Interviewer: The target is protein DltD from Bacillaceae: MILDHLLEEVENQLVKYYCIVSEDCRYDIVVIHSERFFGKAMVVSIQNSRMVLLSHHDIADEDYWAEKLDIKSSDVTEFRNFLHLVLDKYQLTEQF

The starting minibinder is: NESLENLSLREQVRLAIQFIIKGLTVLRARGKRGEELRATLDVDGVEVTASMDDDGVVRVEVRQ

The predicted pose of the binder on its target:
Amino acid sequence: MILDHLLEEVENQLVKYYCIVSEDCRYDIVVIHSERFFGKAMVVSIQNSRMVLLSHHDIADEDYWAEKLDIKSSDVTEFRNFLHLVLDKYQLTEQF
Amino acid sequence: NESLENLSLREQVRLAIQFIIKGLTVLRARGKRGEELRATLDVDGVEVTASMDDDGVVRVEVRQ
């Protein structure tokens, strides 16, 4: 065992739960933020067992996150608005 | 739009592994099991895949 290769890290992560309901389905979403990975958040879809790491810049790439999270095409616009609400405040911080 | 400091690729991969493990932990806590506890992230061309078995044991594979 080589102890000098071990890395001990302590990080406070903010975990938030959201429920998004469309005409067709319900998305239970967990968003995990990290102070170390600035500007990025992990978005987890509980129903679909999918996750994707996104920044504000990734919101425009709808094919990317919709495919990764298995979001129905009819729900993409509402989900994009949700991603803006969650990620836009980190855009302001990132611009420092 | 960039941060004041860029993380090295190695540091980005390390943080991505922490994120994917946390995401799998959330899924497991919500009752997901088996193949539902498998996820892949792409970090600047580096593919990080992790899975968690029913006992909570994590396996991670990094592919460039």

Designer: Every structure and outcome here is a computed prediction, not a laboratory measurement.

Interviewer: What does asparagine in place of Ala39, on the binder's first strand, do?

Designer: It ranks higher and becomes the baseline. Alanine only rests against target Met51. Asparagine keeps that contact and hydrogen-bonds to the backbone of target Ser49 and Met51, which probably explains the gain.

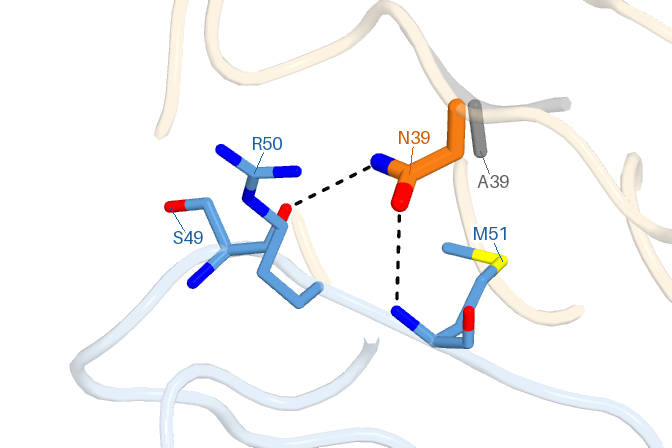
Asparagine (orange) in place of Ala39 (gray), with target Ser49, Arg50 and Met51 in blue. Only one of the repeated predictions is pictured each time, with dashes for its possible hydrogen bonds; some don't hold up in repeat predictions, and the text doesn't count them.

Interviewer: And glutamate in place of Leu4, in a binder loop?

Designer: It ranks about the same and is set aside. Leucine grazes target Phe37 and Phe38, while glutamate settles against Phe38 without evident benefit.

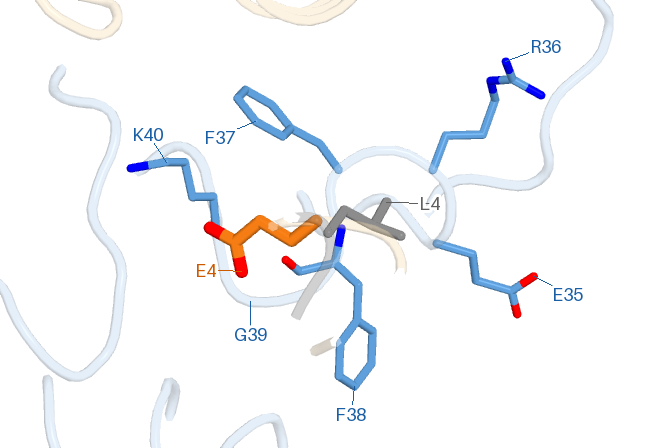
Glutamate in place of Leu4, near target Phe37 and Phe38.

Interviewer: Arginine in place of Leu41, on the first strand?

Designer: That ranks far lower. Leucine covers target Met42, Met51, Val52 and Leu53, whereas the variant cannot be placed reliably. This greasy patch probably resists burying a charge.

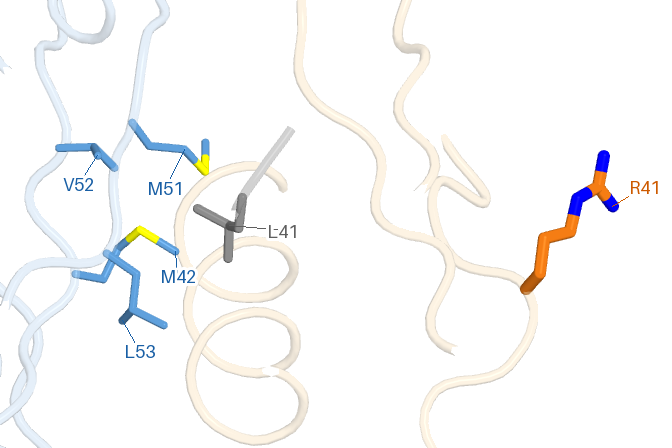
Arginine in place of Leu41, overlaid on the earlier pose, with target Met42, Met51, Val52 and Leu53.

Interviewer: Serine in place of Gly23 in the first helix, with glycine in place of Val43 on the strand?

Designer: The pair ranks far lower, with no dependable pose. Gly23 skims target Ile32, Val44 and Met51, and Val43 skims target Leu53. A hydroxyl may suit that surface poorly, or glycine may loosen the strand.

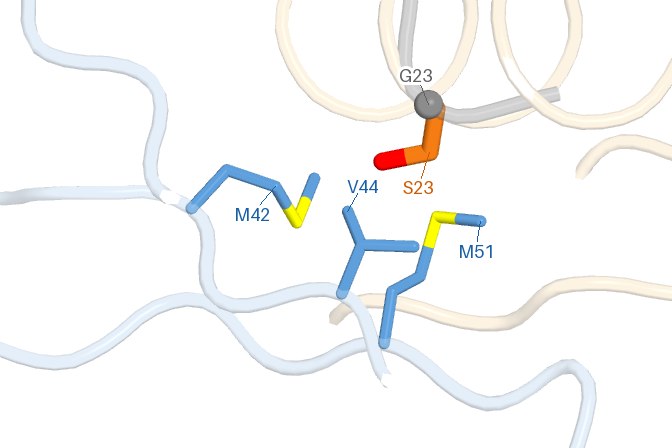
Serine in place of Gly23, overlaid on the earlier pose, with target Met42, Val44 and Met51.

Interviewer: What about histidine in place of Arg14, in the helix?

Designer: The ranking holds level, and the baseline stays. Arginine's salt bridge to target Glu9 disappears and histidine finds no lasting partner, so the bridge looks dispensable.

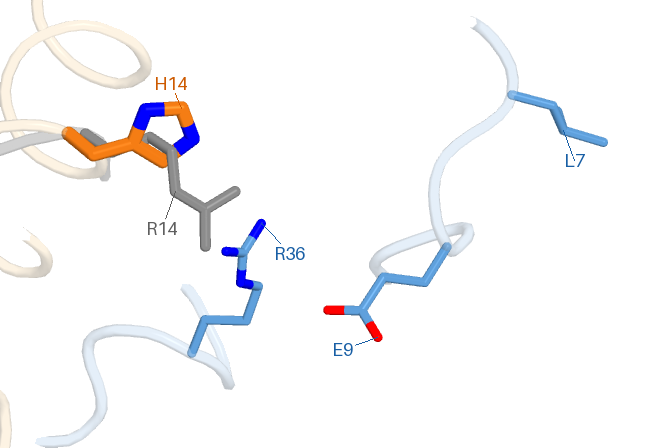
Histidine in place of Arg14, near target Glu9.

Interviewer: Methionine in place of Phe19 and arginine in place of Leu24, both helical?

Designer: Together they rank far lower, leaving the pose uncertain. Phe19 nestles among target Ile32, Ser34, Phe37, Met42 and Leu53, while Leu24 brushes target Met51. Either the lost ring or the new charge could be responsible.

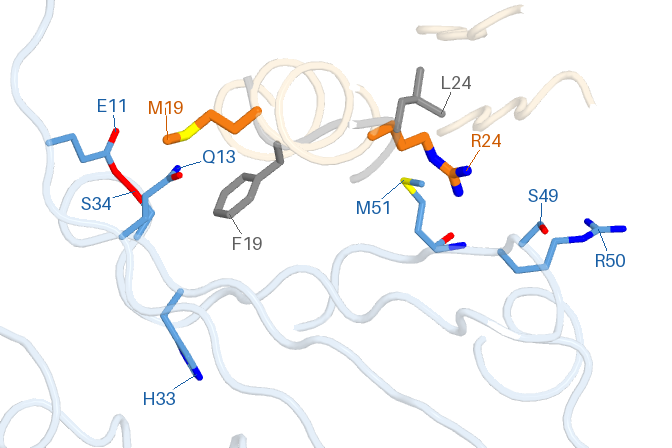
Methionine in place of Phe19 and arginine in place of Leu24, overlaid on the earlier pose, near target Ser34 and Met51.

Interviewer: Threonine in place of helix residue Lys22, with isoleucine in place of loop residue Lys32?

Designer: This ranks far lower, with no convincing placement. Lys22 lies against target Ile32, and Lys32 hydrogen-bonds to the backbone of target Ile46 and Gln47. Losing those bonds may matter, but the round doesn't separate the mutations.

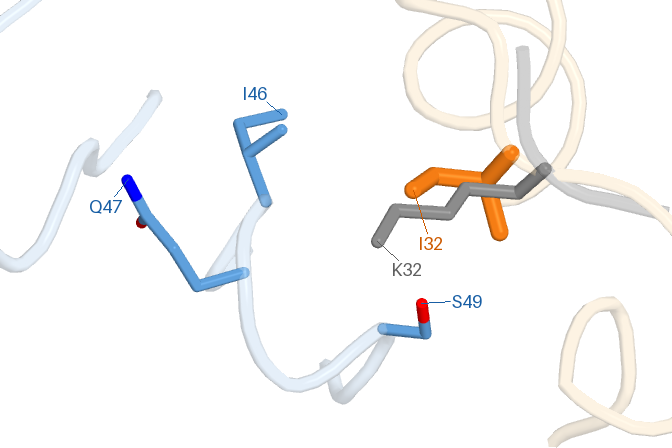
Isoleucine in place of Lys32, with target Ile46, Gln47 and Ser49.

Interviewer: How does tryptophan in place of Phe19 fare?

Designer: About the same, so phenylalanine stays. Tryptophan touches the same target residues, suggesting room for a larger aromatic ring. A new salt bridge between binder Lys22 and target Glu11 brings no net gain.

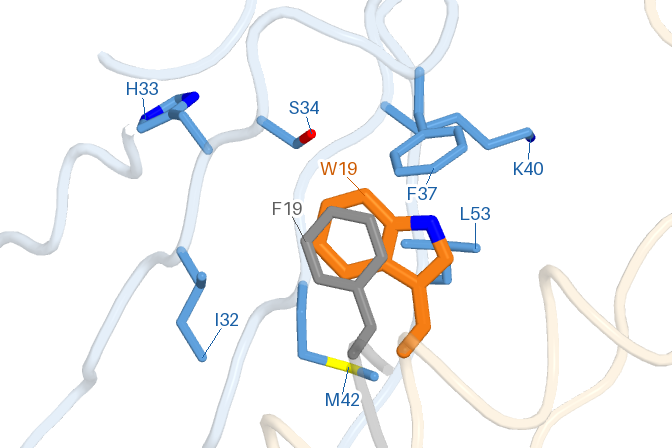
Tryptophan in place of Phe19, among target Ile32, Phe37, Met42 and Leu53.

Interviewer: Aspartate in place of Glu36, in a loop?

Designer: It roughly ties and isn't kept. Both acids lean on target Ser49, so the shorter one apparently suffices, although binder Lys22 loses contact with target Ile32.

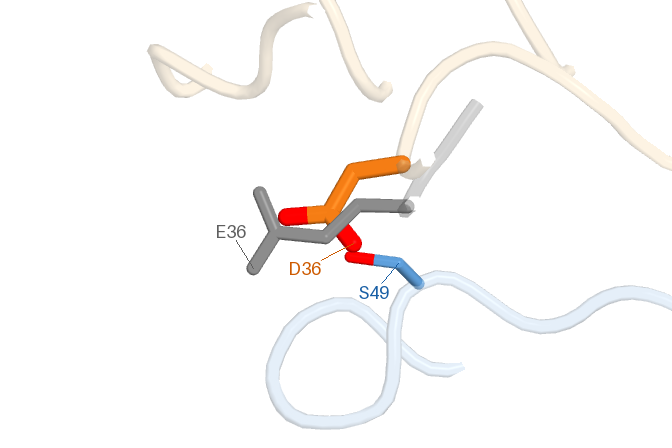
Aspartate in place of Glu36, beside target Ser49.

Interviewer: Arginine in place of Phe19, plus alanine in place of Leu24?

Designer: The design ranks far lower and has no trustworthy pose. A charge probably suits the ring's largely hydrophobic site badly, though trimming the leucine near target Met51 may contribute.

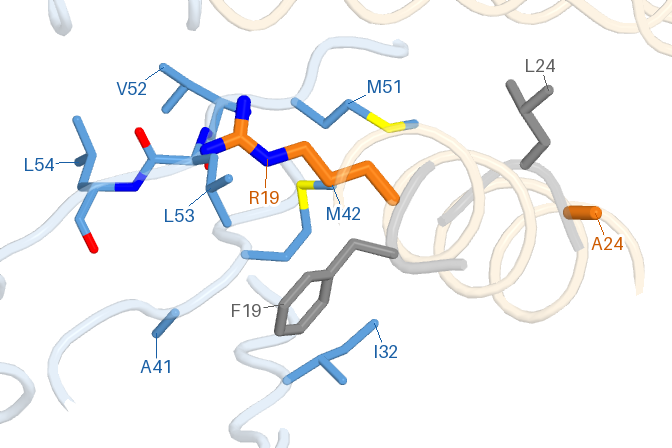
Arginine in place of Phe19 and alanine in place of Leu24, overlaid on the earlier pose, near target Ile32, Met42 and Met51.

Interviewer: Alanine in place of Leu4, with valine in place of Leu41?

Designer: They rank higher, and both join the baseline. Where leucine made only glancing contact, Ala4 sits against target Phe37 and Lys40 and forms a backbone-to-backbone hydrogen bond with target Phe38. Val41 keeps target Met42 and Met51 but gives up Val52 and Leu53. The small alanine may let the loop approach closer, though neither mutation is tested alone.

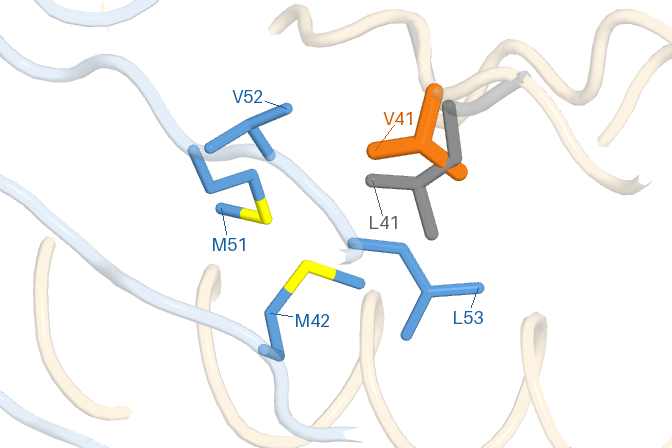
Valine in place of Leu41, with target Met42, Met51, Val52 and Leu53.

Interviewer: Phenylalanine in place of Leu27 in the helix, and valine in place of Asn39?

Designer: That combination ranks lower. The ring keeps target Val44 and Ser49 but trades Ile46 for Arg50 and Met51. Valine lacks asparagine's hydrogen bonds, and binder Phe19 loses target Leu53. Shifted packing, lost bonds or both could explain it.

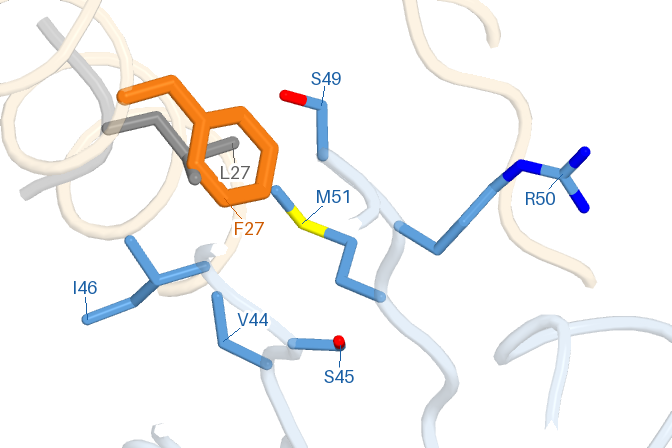
Phenylalanine in place of Leu27, near target Val44, Ile46 and Met51.

Interviewer: Aspartate in place of Arg38, in a loop?

Designer: The ranking is essentially unchanged, so arginine stays. Neither residue touches the target consistently, which may be why reversing the charge is tolerated.

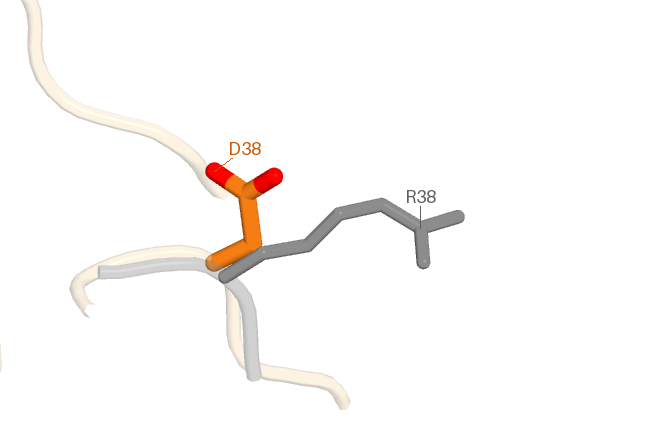
Aspartate in place of Arg38, with no target residue close enough to draw.

Interviewer: Alanine in place of Gly23 and histidine in place of Arg30, both in the helix?

Designer: This pair ranks higher and is carried forward. Alanine turns glycine's faint contact with target Met51 into packing, and histidine, like arginine, rests on target Ile46. Binder Val26 also reaches target Tyr17, and binder Glu36 gains a backbone hydrogen bond to target Ser49. The added methyl may fill a gap and steady the helix, but the credit belongs to the pair.

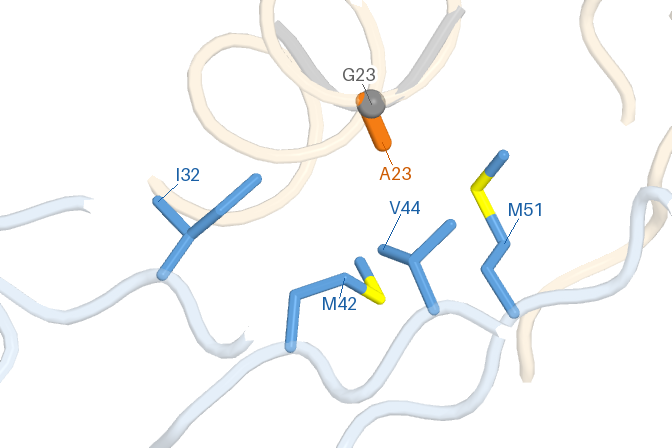
Alanine in place of Gly23, with target Ile32, Met42, Val44 and Met51.

Interviewer: Proline in place of loop residue Glu2, and alanine in place of Asn39?

Designer: They rank about level, and neither is kept. Binder position 2 only grazes the target either way. Alanine still touches target Met51 but loses the backbone hydrogen bonds, so those seem less important in this setting. The contacts don't explain why.

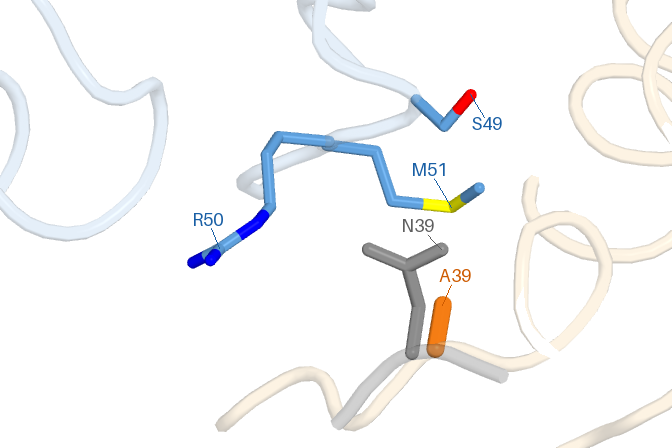
Alanine in place of Asn39, with target Ser49, Arg50 and Met51.

Interviewer: Arginine in place of Glu2, with isoleucine in place of Lys22?

Designer: The rank is similar, and the baseline stands. Arginine, like glutamate, just skims target Glu35 and Phe38. Isoleucine keeps target Ile32 and swaps Val15 for Gln13, suggesting that lysine's charge isn't required.

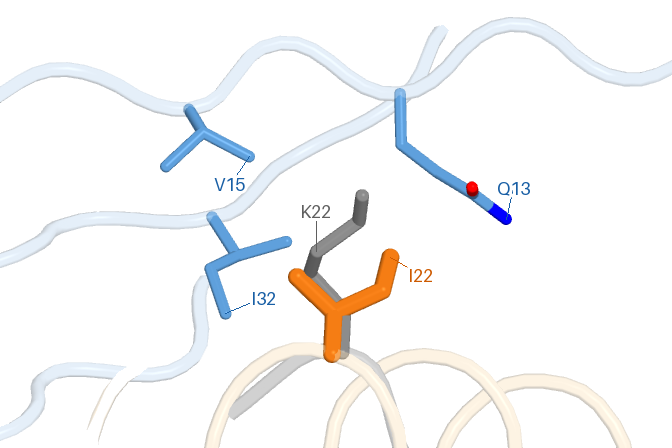
Isoleucine in place of Lys22, with target Gln13, Val15 and Ile32.

Interviewer: Alanine in place of Lys22, and lysine in place of Leu27?

Designer: These rank far lower, and the binder sits differently. Leucine's contacts with target Val44, Ile46 and Ser49 vanish, with no steady replacement from lysine. Ala22 now meets target Val30 and Val44. A charge at a hydrophobic contact is a plausible cause, though not an isolated one.

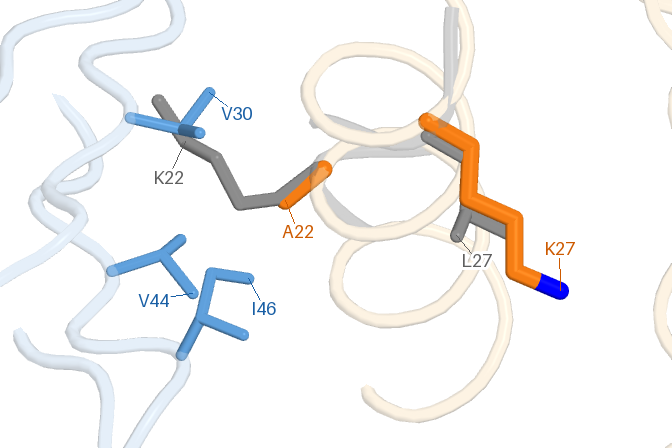
Alanine in place of Lys22 and lysine in place of Leu27, with the old binder overlaid on the new pose, near target Val30, Val44 and Ile46.

Interviewer: Glutamate in place of Asn39 and proline in place of Asp42, both on the strand?

Designer: The variant ranks far lower. Glutamate forms a salt bridge with target Arg50 but loses asparagine's hydrogen bonds. Aspartate brushes target Leu53 and Tyr64, proline only Tyr64. Since those bonds were expendable earlier, proline distorting the strand or the added charge seems a likelier cause.

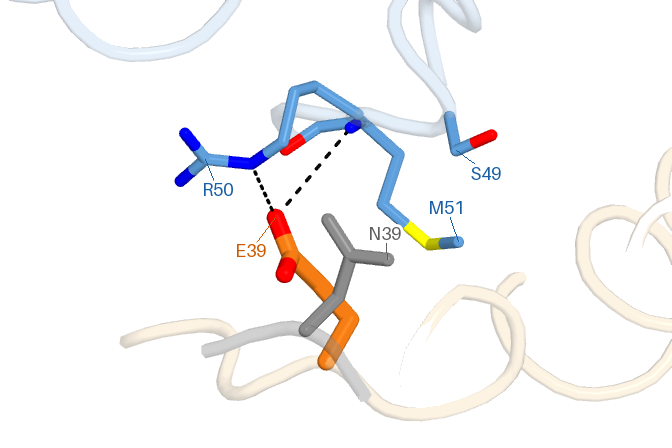
Glutamate in place of Asn39, with target Ser49, Arg50 and Met51.

Interviewer: Which design comes out best overall?

Designer: The one carrying Ala4, Ala23, His30, Asn39 and Val41, which ranks far higher than the start and has a confidently predicted interface: NESAENLSLREQVRLAIQFIIKALTVLRAHGKRGEELRNTVDVDGVEVTASMDDDGVVRVEVRQ

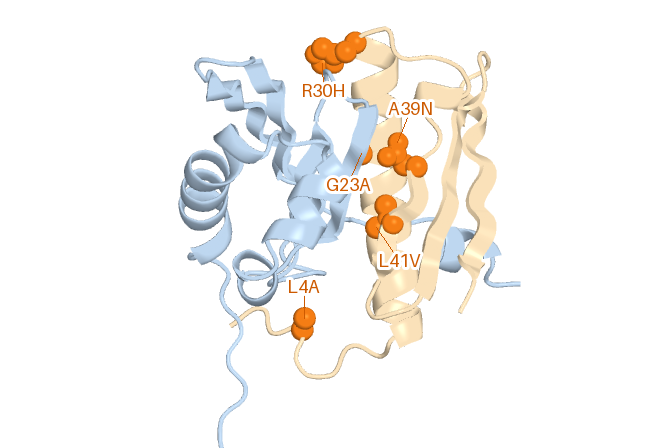
The final complex, with the target pale blue, the binder pale orange and side chains that differ from the start as orange spheres.

Interviewer: What does this target want from a binder?

Designer: The predictions favor a hydrophobic face edged with hydrogen bonds. On the binder's helix, that means an aromatic ring at 19 against target Ile32, Phe37, Met42 and Leu53, alanine at 23 and leucine at 24 by target Met51, and leucine at 27 on target Val44 and Ile46. On the strand, an aliphatic residue at 41 covers the target's Met42 and Met51.

Around that face, they favor a small residue at binder position 4, with binder Lys32 and Asn39 bonding to the target's backbone, although asparagine can be spared in some settings. Several of these preferences rest on paired mutations. Binder positions 2, 14 and 38 look tolerant. Avoid arginine at 41, and probably charges at 19, 24 or 27 and glycine or proline within the strand.